Biochemist: This site is crowded with aspartates, yet it also offers a tryptophan, glycines and alanines. How does a binder cover the nonpolar parts while accommodating so much negative charge? The target is a YozE SAM-like domain-containing protein from Sphingomonadales, and the binder is a nanobody, numbered sequentially along its chain.

Target: MAFGRWLLAQRDRGDWIDGIADAARADRTFPKEGNPEAVRAHLRKQQADGDAFQAIDDAESDWQNYLR

Starting nanobody: QVQLVETGGGLVQAGGSLRLSCAASGSISGIKKMGWFRQAPGKEREFVATIYRNIDYEYYADSVKGRFTISRDNGKNMVYLQMHSLKPEDTAIYYCAAGLGPRYLREEDYDYWGQGTQVTVSS

Modelled complex:
Amino acid sequence: MAFGRWLLAQRDRGDWIDGIADAARADRTFPKEGNPEAVRAHLRKQQADGDAFQAIDDAESDWQNYLR
Amino acid sequence: QVQLVETGGGLVQAGGSLRLSCAASGSISGIKKMGWFRQAPGKEREFVATIYRNIDYEYYADSVKGRFTISRDNGKNMVYLQMHSLKPEDTAIYYCAAGLGPRYLREEDYDYWGQGTQVTVSS
């Protein structure tokens, strides 16, 4: 499952990945089939805060564990 | 090093509204999130809502979604909880909490706590 698609499915985790997933679901332009770098590029276009990139780093780590 | 002071609690009839405020002071530069928990008599303290300081993310417990709104004023180091459509089951002590670690939203992931403010909703 692509990272973007995996992220859109995240809910009820009890961590800040819930927040980035909620934001992604509300964002019509979110790269749903993108890898982690595509999502980071999307956040750069939105001029996202450094904390948002930290949240993506956490999400990528969890996604990689999911793929194992 | 961080002090949190809640205000705005009180007695209100079911269907009513209240606005809680939390003022943060001290060494606040490291705070990543602020939120609200509540504890009803004889129950465990439960999560209500959290807002992040540096990103536009907010989270609500399912029991309050659509009725409560968390907001912040970073310039004044304030966080607010606007409560609408209050029910008797919302009766609790409401605690402001602040966390240095952003990731997790469990009670143990908040490092500083206010004294609490009582909200009582009568039928």

Structural biologist: All structures and outcomes here come from computation, not experiment. Initially, the binder's Tyr52 and Ile55 in CDR2, and Pro102 and Arg103 in CDR3, surround target Trp16. Lys32 in CDR1 forms a salt bridge with target Asp51.

Biochemist: Each round edits the best design so far, the parent sequence. Would Y57V/R103Y hurt the binder's grip?

Structural biologist: Yes, predicted binding is far weaker. Binder Tyr57 originally rests against target Gly19, Ile20 and Ala23, while Arg103 pairs with target Asp15 and Asp62. The edits remove a ring at one site and a positive charge at the other, but no reliable pose emerges, and their effects cannot be separated.

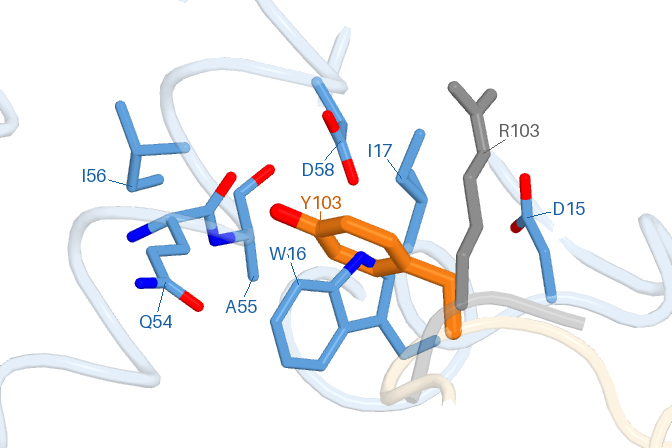
R103Y laid onto the parent's pose near target Asp15, Trp16 and Asp58, with the old side chain gray, the new one orange and target residues blue. Here and below, any dashes link polar atoms that lie close in one sampled model; the text follows the consensus of the predictions, so the two can differ.

Biochemist: Does I55V/R103Q help or hurt?

Structural biologist: It hurts badly in the prediction, leaving the binder's placement uncertain. Valine shortens Ile55, which touches target Trp16, Asp49, Asp51 and Ala52. Glutamine is polar but cannot replace arginine's salt bridges. Either loss could matter.

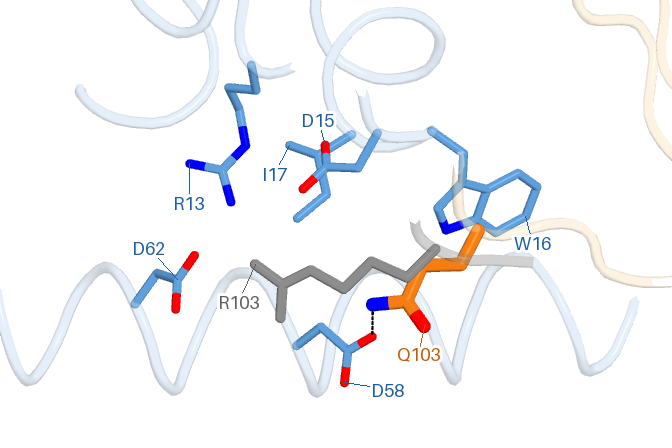
R103Q beside target Asp15, Trp16, Asp58 and Asp62.

Biochemist: Suppose P102W/L105Y were introduced. What would happen to binding?

Structural biologist: It would be expected to weaken sharply. Binder Pro102 lies against target Trp16, and Leu105 shares a backbone hydrogen bond with target Gly14. Two bulky aromatics may not fit this loop, though there is no dependable pose to confirm that.

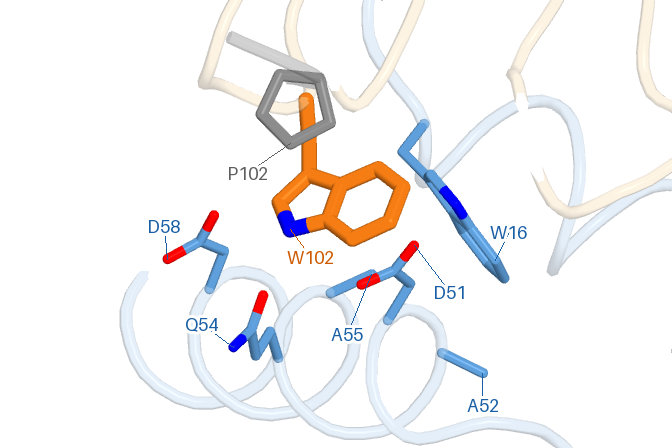
P102W near target Trp16, Asp51 and Ala55.

Biochemist: Does I55G show enhanced predicted affinity over the parent sequence?

Structural biologist: No, predicted affinity is greatly diminished, with no convincing pose. Glycine removes the side chain spanning target Trp16 and Ala52 and makes the backbone more flexible, so Ile55 probably supplies both packing and loop shape.

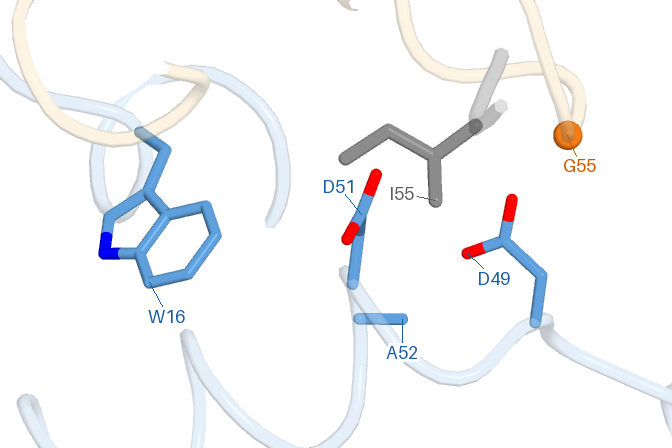
I55G among target Trp16, Asp49, Asp51 and Ala52.

Biochemist: Would Y52L/I55N loosen the grip?

Structural biologist: Yes, severely, according to the model. Both original residues touch target Trp16. Leu52 finds no lasting partner, and Asn55 reaches only target Asp49, with a hydrogen bond. Binder Lys32 also loses its salt bridge. The new polar contact apparently cannot repay these losses.

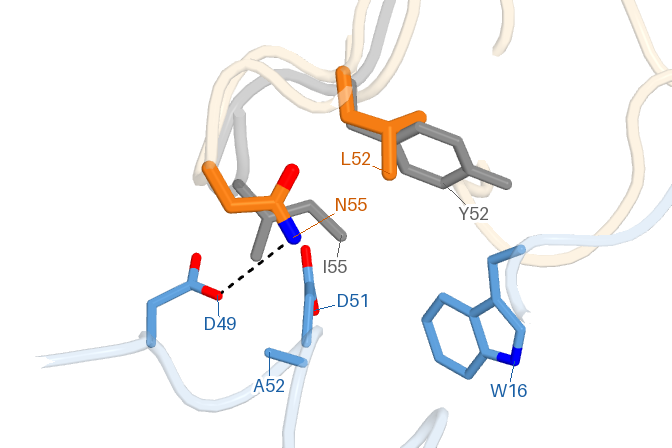
Y52L/I55N with target Trp16, Asp49 and Asp51.

Biochemist: Does R103L help or hurt?

Structural biologist: It hurts predicted binding greatly, and no trustworthy pose remains. Arginine lies along target Trp16 and Asp58 while pairing with nearby carboxylates. Leucine offers only hydrocarbon, which suggests that charge and reach matter here, despite the like charge of target Arg13 close by.

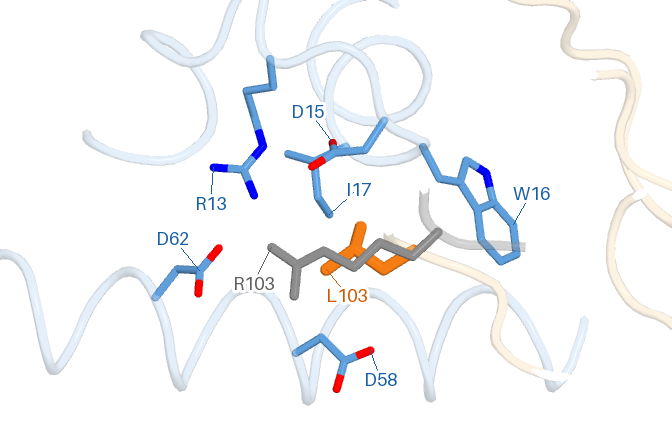
R103L near target Arg13, Asp15, Asp58 and Asp62.

Biochemist: Suppose the binder carried Y104K. What then?

Structural biologist: Binding is predicted to improve, and this becomes the parent sequence. Tyr104 simply leans on target Asp15. Lys104 forms a salt bridge with target Asp18 and hydrogen bonds to the backbone of target Gly14 and Asp15. Those gains on an acidic surface seem to outweigh binder Tyr59 losing its hydrogen bonds to target Trp16 and Gly19.

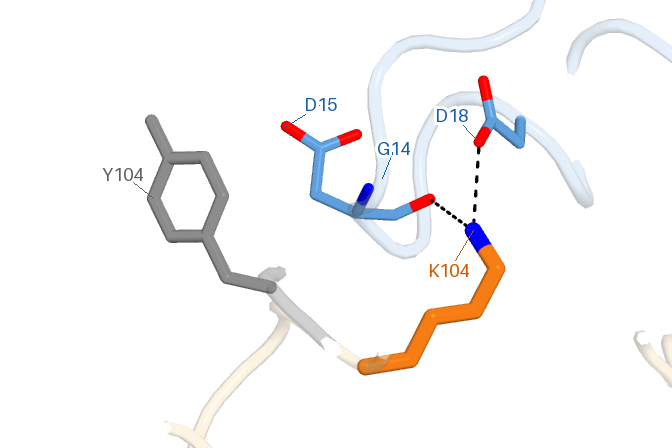
Y104K by target Gly14, Asp15 and Asp18, with the old binder laid onto the new pose.

Biochemist: Does Y52L enhance modelled affinity over this parent?

Structural biologist: No, computed affinity falls steeply. Tyr52 now both touches target Trp16 and hydrogen-bonds to its backbone. Leucine keeps the packing but has no hydroxyl for that bond, and binder Lys32 loses its pairing with target Asp51. New contacts from CDR3 evidently do not compensate.

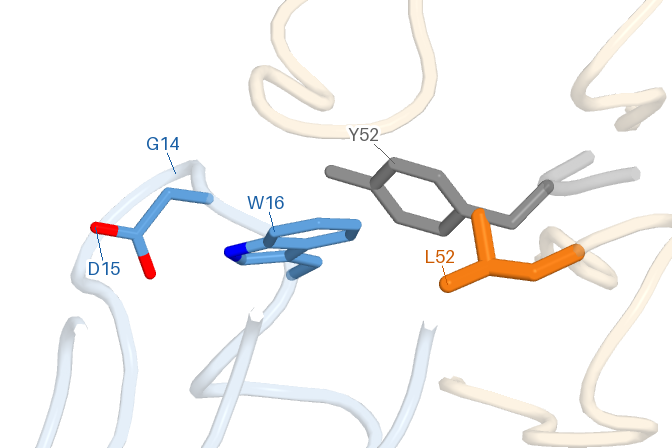
Y52L alongside target Gly14, Asp15 and Trp16.

Biochemist: Would Y57T weaken the binder's hold?

Structural biologist: Yes, a large loss is predicted. In this parent, Tyr57 stretches across target Asp18, Gly19 and Asp22, whereas threonine reaches only Gly19. Glycine leaves an open patch on a helix, which a broad ring probably covers better.

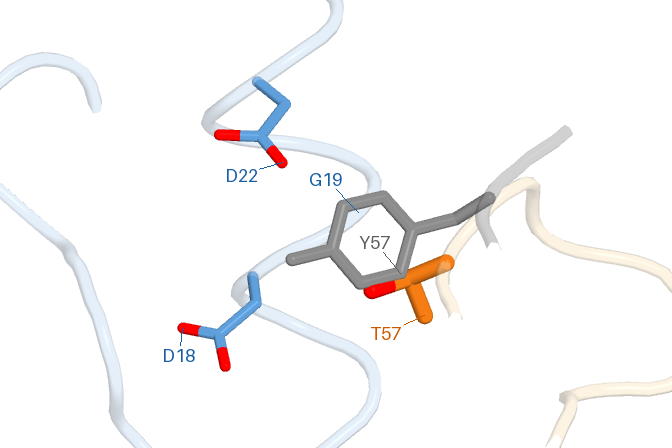
Y57T facing target Asp18, Gly19 and Asp22.

Biochemist: Is Y52V/I55V a help or a hindrance?

Structural biologist: A major hindrance in the model, which cannot place the binder with confidence. Val52 lacks the ring and hydroxyl that engage target Trp16. Val55 trims a side chain touching target Trp16, Gly19, Asp51 and Ala52. Together they may leave the tryptophan poorly enclosed.

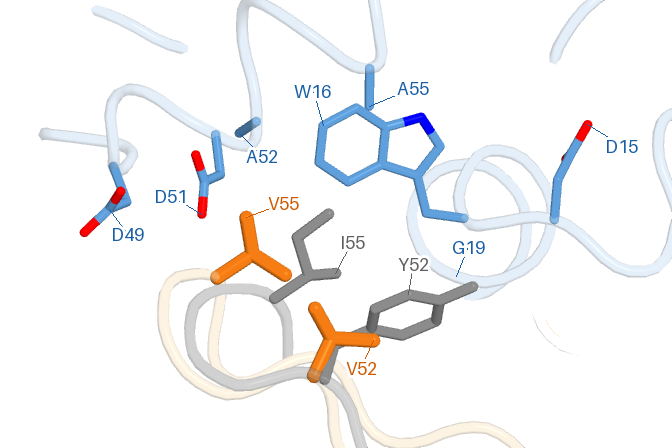
Y52V/I55V around target Trp16, Gly19 and Ala52.

Biochemist: Suppose N54I/I55L were introduced. How would binding respond?

Structural biologist: It is predicted to weaken a great deal. Asn54 hydrogen-bonds to target Asp51, which an isoleucine side chain cannot do. The binder shifts, bringing Ile54 against target Trp16, Ile20 and Asp51, while Leu55 retains only target Gly19. Hydrophobicity seems insufficient without a matching shape, but neither edit is isolated.

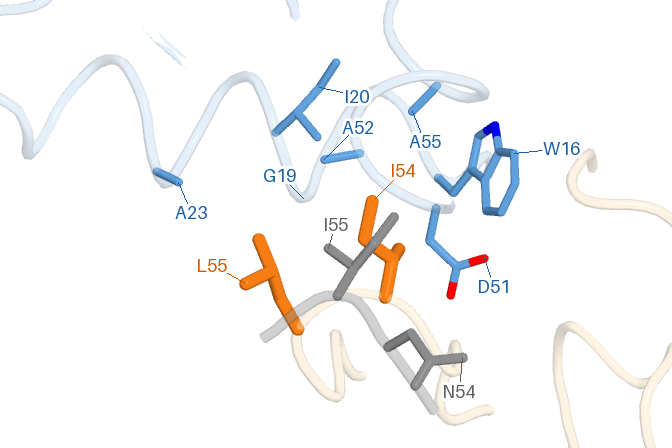
N54I/I55L near target Trp16, Gly19, Ile20 and Asp51.

Biochemist: Does N54F/K104Y show higher computed affinity than the parent sequence?

Structural biologist: Yes, predicted affinity is enhanced, and both edits carry forward. Phe54 gives up asparagine's hydrogen bond but still lies against target Asp49 and Asp51, perhaps covering them more broadly. Tyr104 trades lysine's salt bridge for a hydrogen bond to target Asp18, keeps the backbone bond to target Gly14, and packs against both and target Asp15. That is more than it does in the starting design.

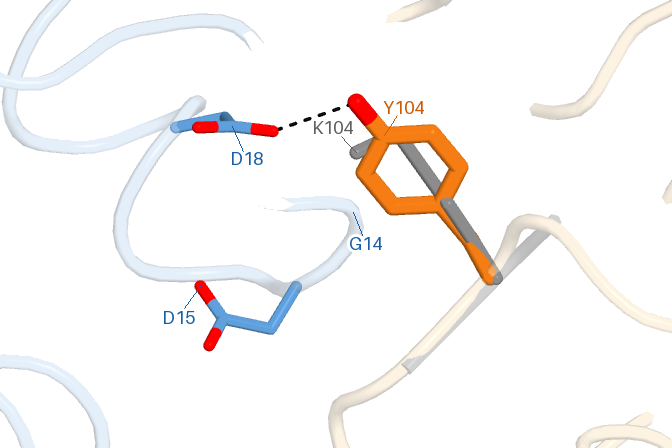
K104Y beside target Gly14, Asp15 and Asp18.

Biochemist: Would P102G hurt the grip?

Structural biologist: Yes, modelled binding is far weaker. Pro102 nestles against target Trp16 and shares a backbone hydrogen bond with it, while glycine hardly reaches it. Binder Tyr104 also loses target Gly14, although Tyr59 gains contacts. Proline's rigid ring may hold CDR3 in register.

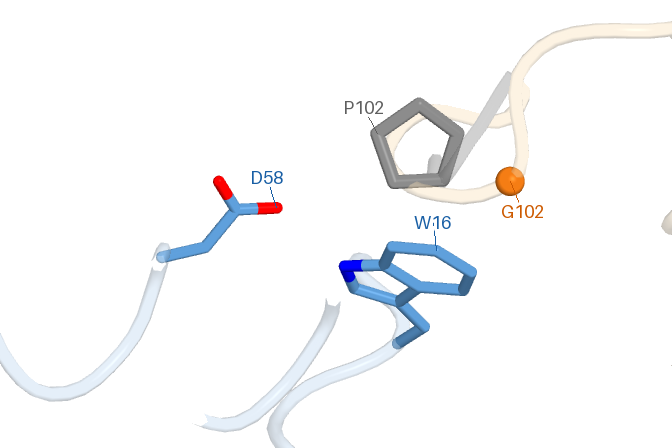
P102G with target Trp16 and Asp58.

Biochemist: Does F54Y/Y59K help or hurt?

Structural biologist: Neither, by prediction, so the parent sequence stays. Tyr54 meets target Asp49 and Asp51 as phenylalanine does. Lys59 makes a salt bridge with target Asp12, which Tyr59 only grazes. The contacts do not explain why that brings no net gain.

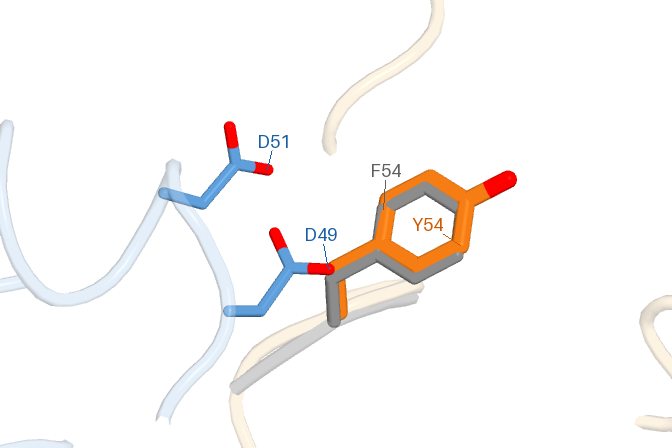
F54Y against target Asp49 and Asp51.

Biochemist: Suppose the edits were Y57S/Y104N. What would follow?

Structural biologist: Binding is predicted to be much weaker. Both tyrosines contact target Asp18, and neither replacement does. Ser57 keeps only target Gly19, hydrogen-bonding to its backbone, while Asn104 just brushes target Gly14 and Asp15. The binder moves, and Tyr52 loses its hydrogen bond to target Trp16. These small polar groups may lack the necessary reach.

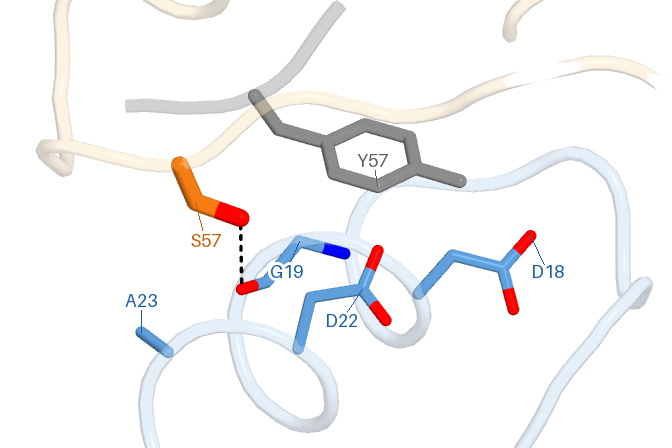
Y57S near target Asp18, Gly19, Asp22 and Ala23.

Biochemist: Does Y52I/L105I improve on the parent's predicted affinity?

Structural biologist: No, expected affinity is much lower. Ile52 touches target Trp16 without tyrosine's hydrogen bond, and Ile105 scarcely meets target Gly14, where leucine rests. Binder Phe54 gains contact with target Trp16 and Ala52 as Ile55 loses them. The missing hydroxyl echoes Y52L, though either edit could contribute.

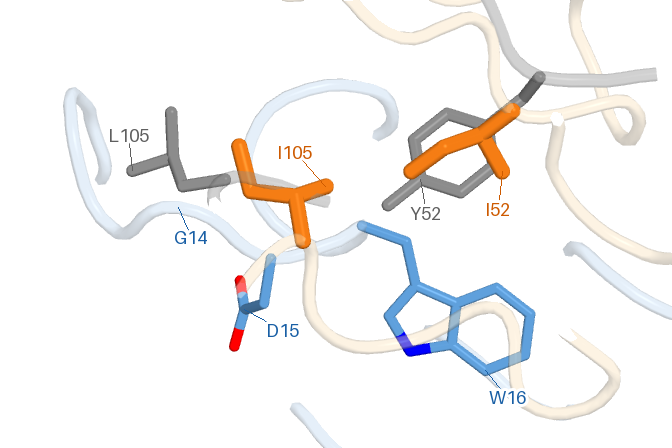
Y52I/L105I by target Gly14, Asp15 and Trp16.

Biochemist: Which design comes out best overall?

Structural biologist: This one: QVQLVETGGGLVQAGGSLRLSCAASGSISGIKKMGWFRQAPGKEREFVATIYRFIDYEYYADSVKGRFTISRDNGKNMVYLQMHSLKPEDTAIYYCAAGLGPRYLREEDYDYWGQGTQVTVSS

It has a confidently modelled interface and is predicted to bind far better than the start. Because position 104 returns to tyrosine, N54F is the only net edit, so that comparison isolates its benefit.

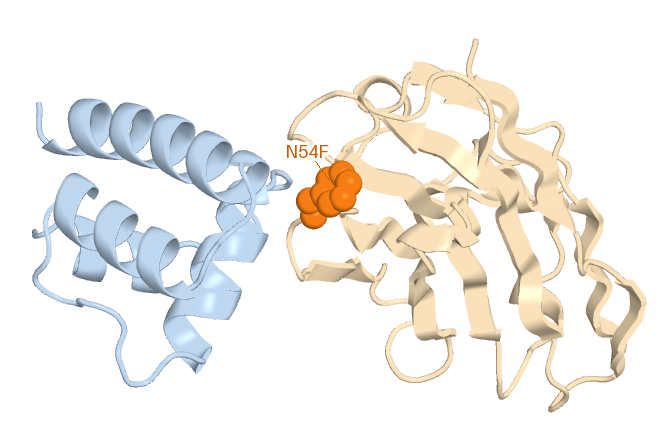
The final complex, with the target pale blue, the binder pale orange and the N54F side chain as orange spheres.

Biochemist: So what does this target want from a binder?

Structural biologist: The predictions favor enclosing target Trp16 with the binder's hydrogen-bonding Tyr52, branched Ile55 and rigid Pro102. They favor an aromatic ring at binder position 54 over target Asp49 and Asp51, with Lys32 supplying a countercharge, and the broad Tyr57 across target Gly19. Position 104 does well with a side chain that reaches and bonds to target Asp18, as tyrosine or lysine can, while Leu105 covers target Gly14.

They disfavor shrinking these packing residues or making Tyr52 aliphatic. Replacing binder Arg103 with a neutral residue also fares poorly in the starting design, although it is not among the final contacts. For all the site's acidity, the best predicted interface relies mostly on close packing and hydrogen bonds to the target's backbone.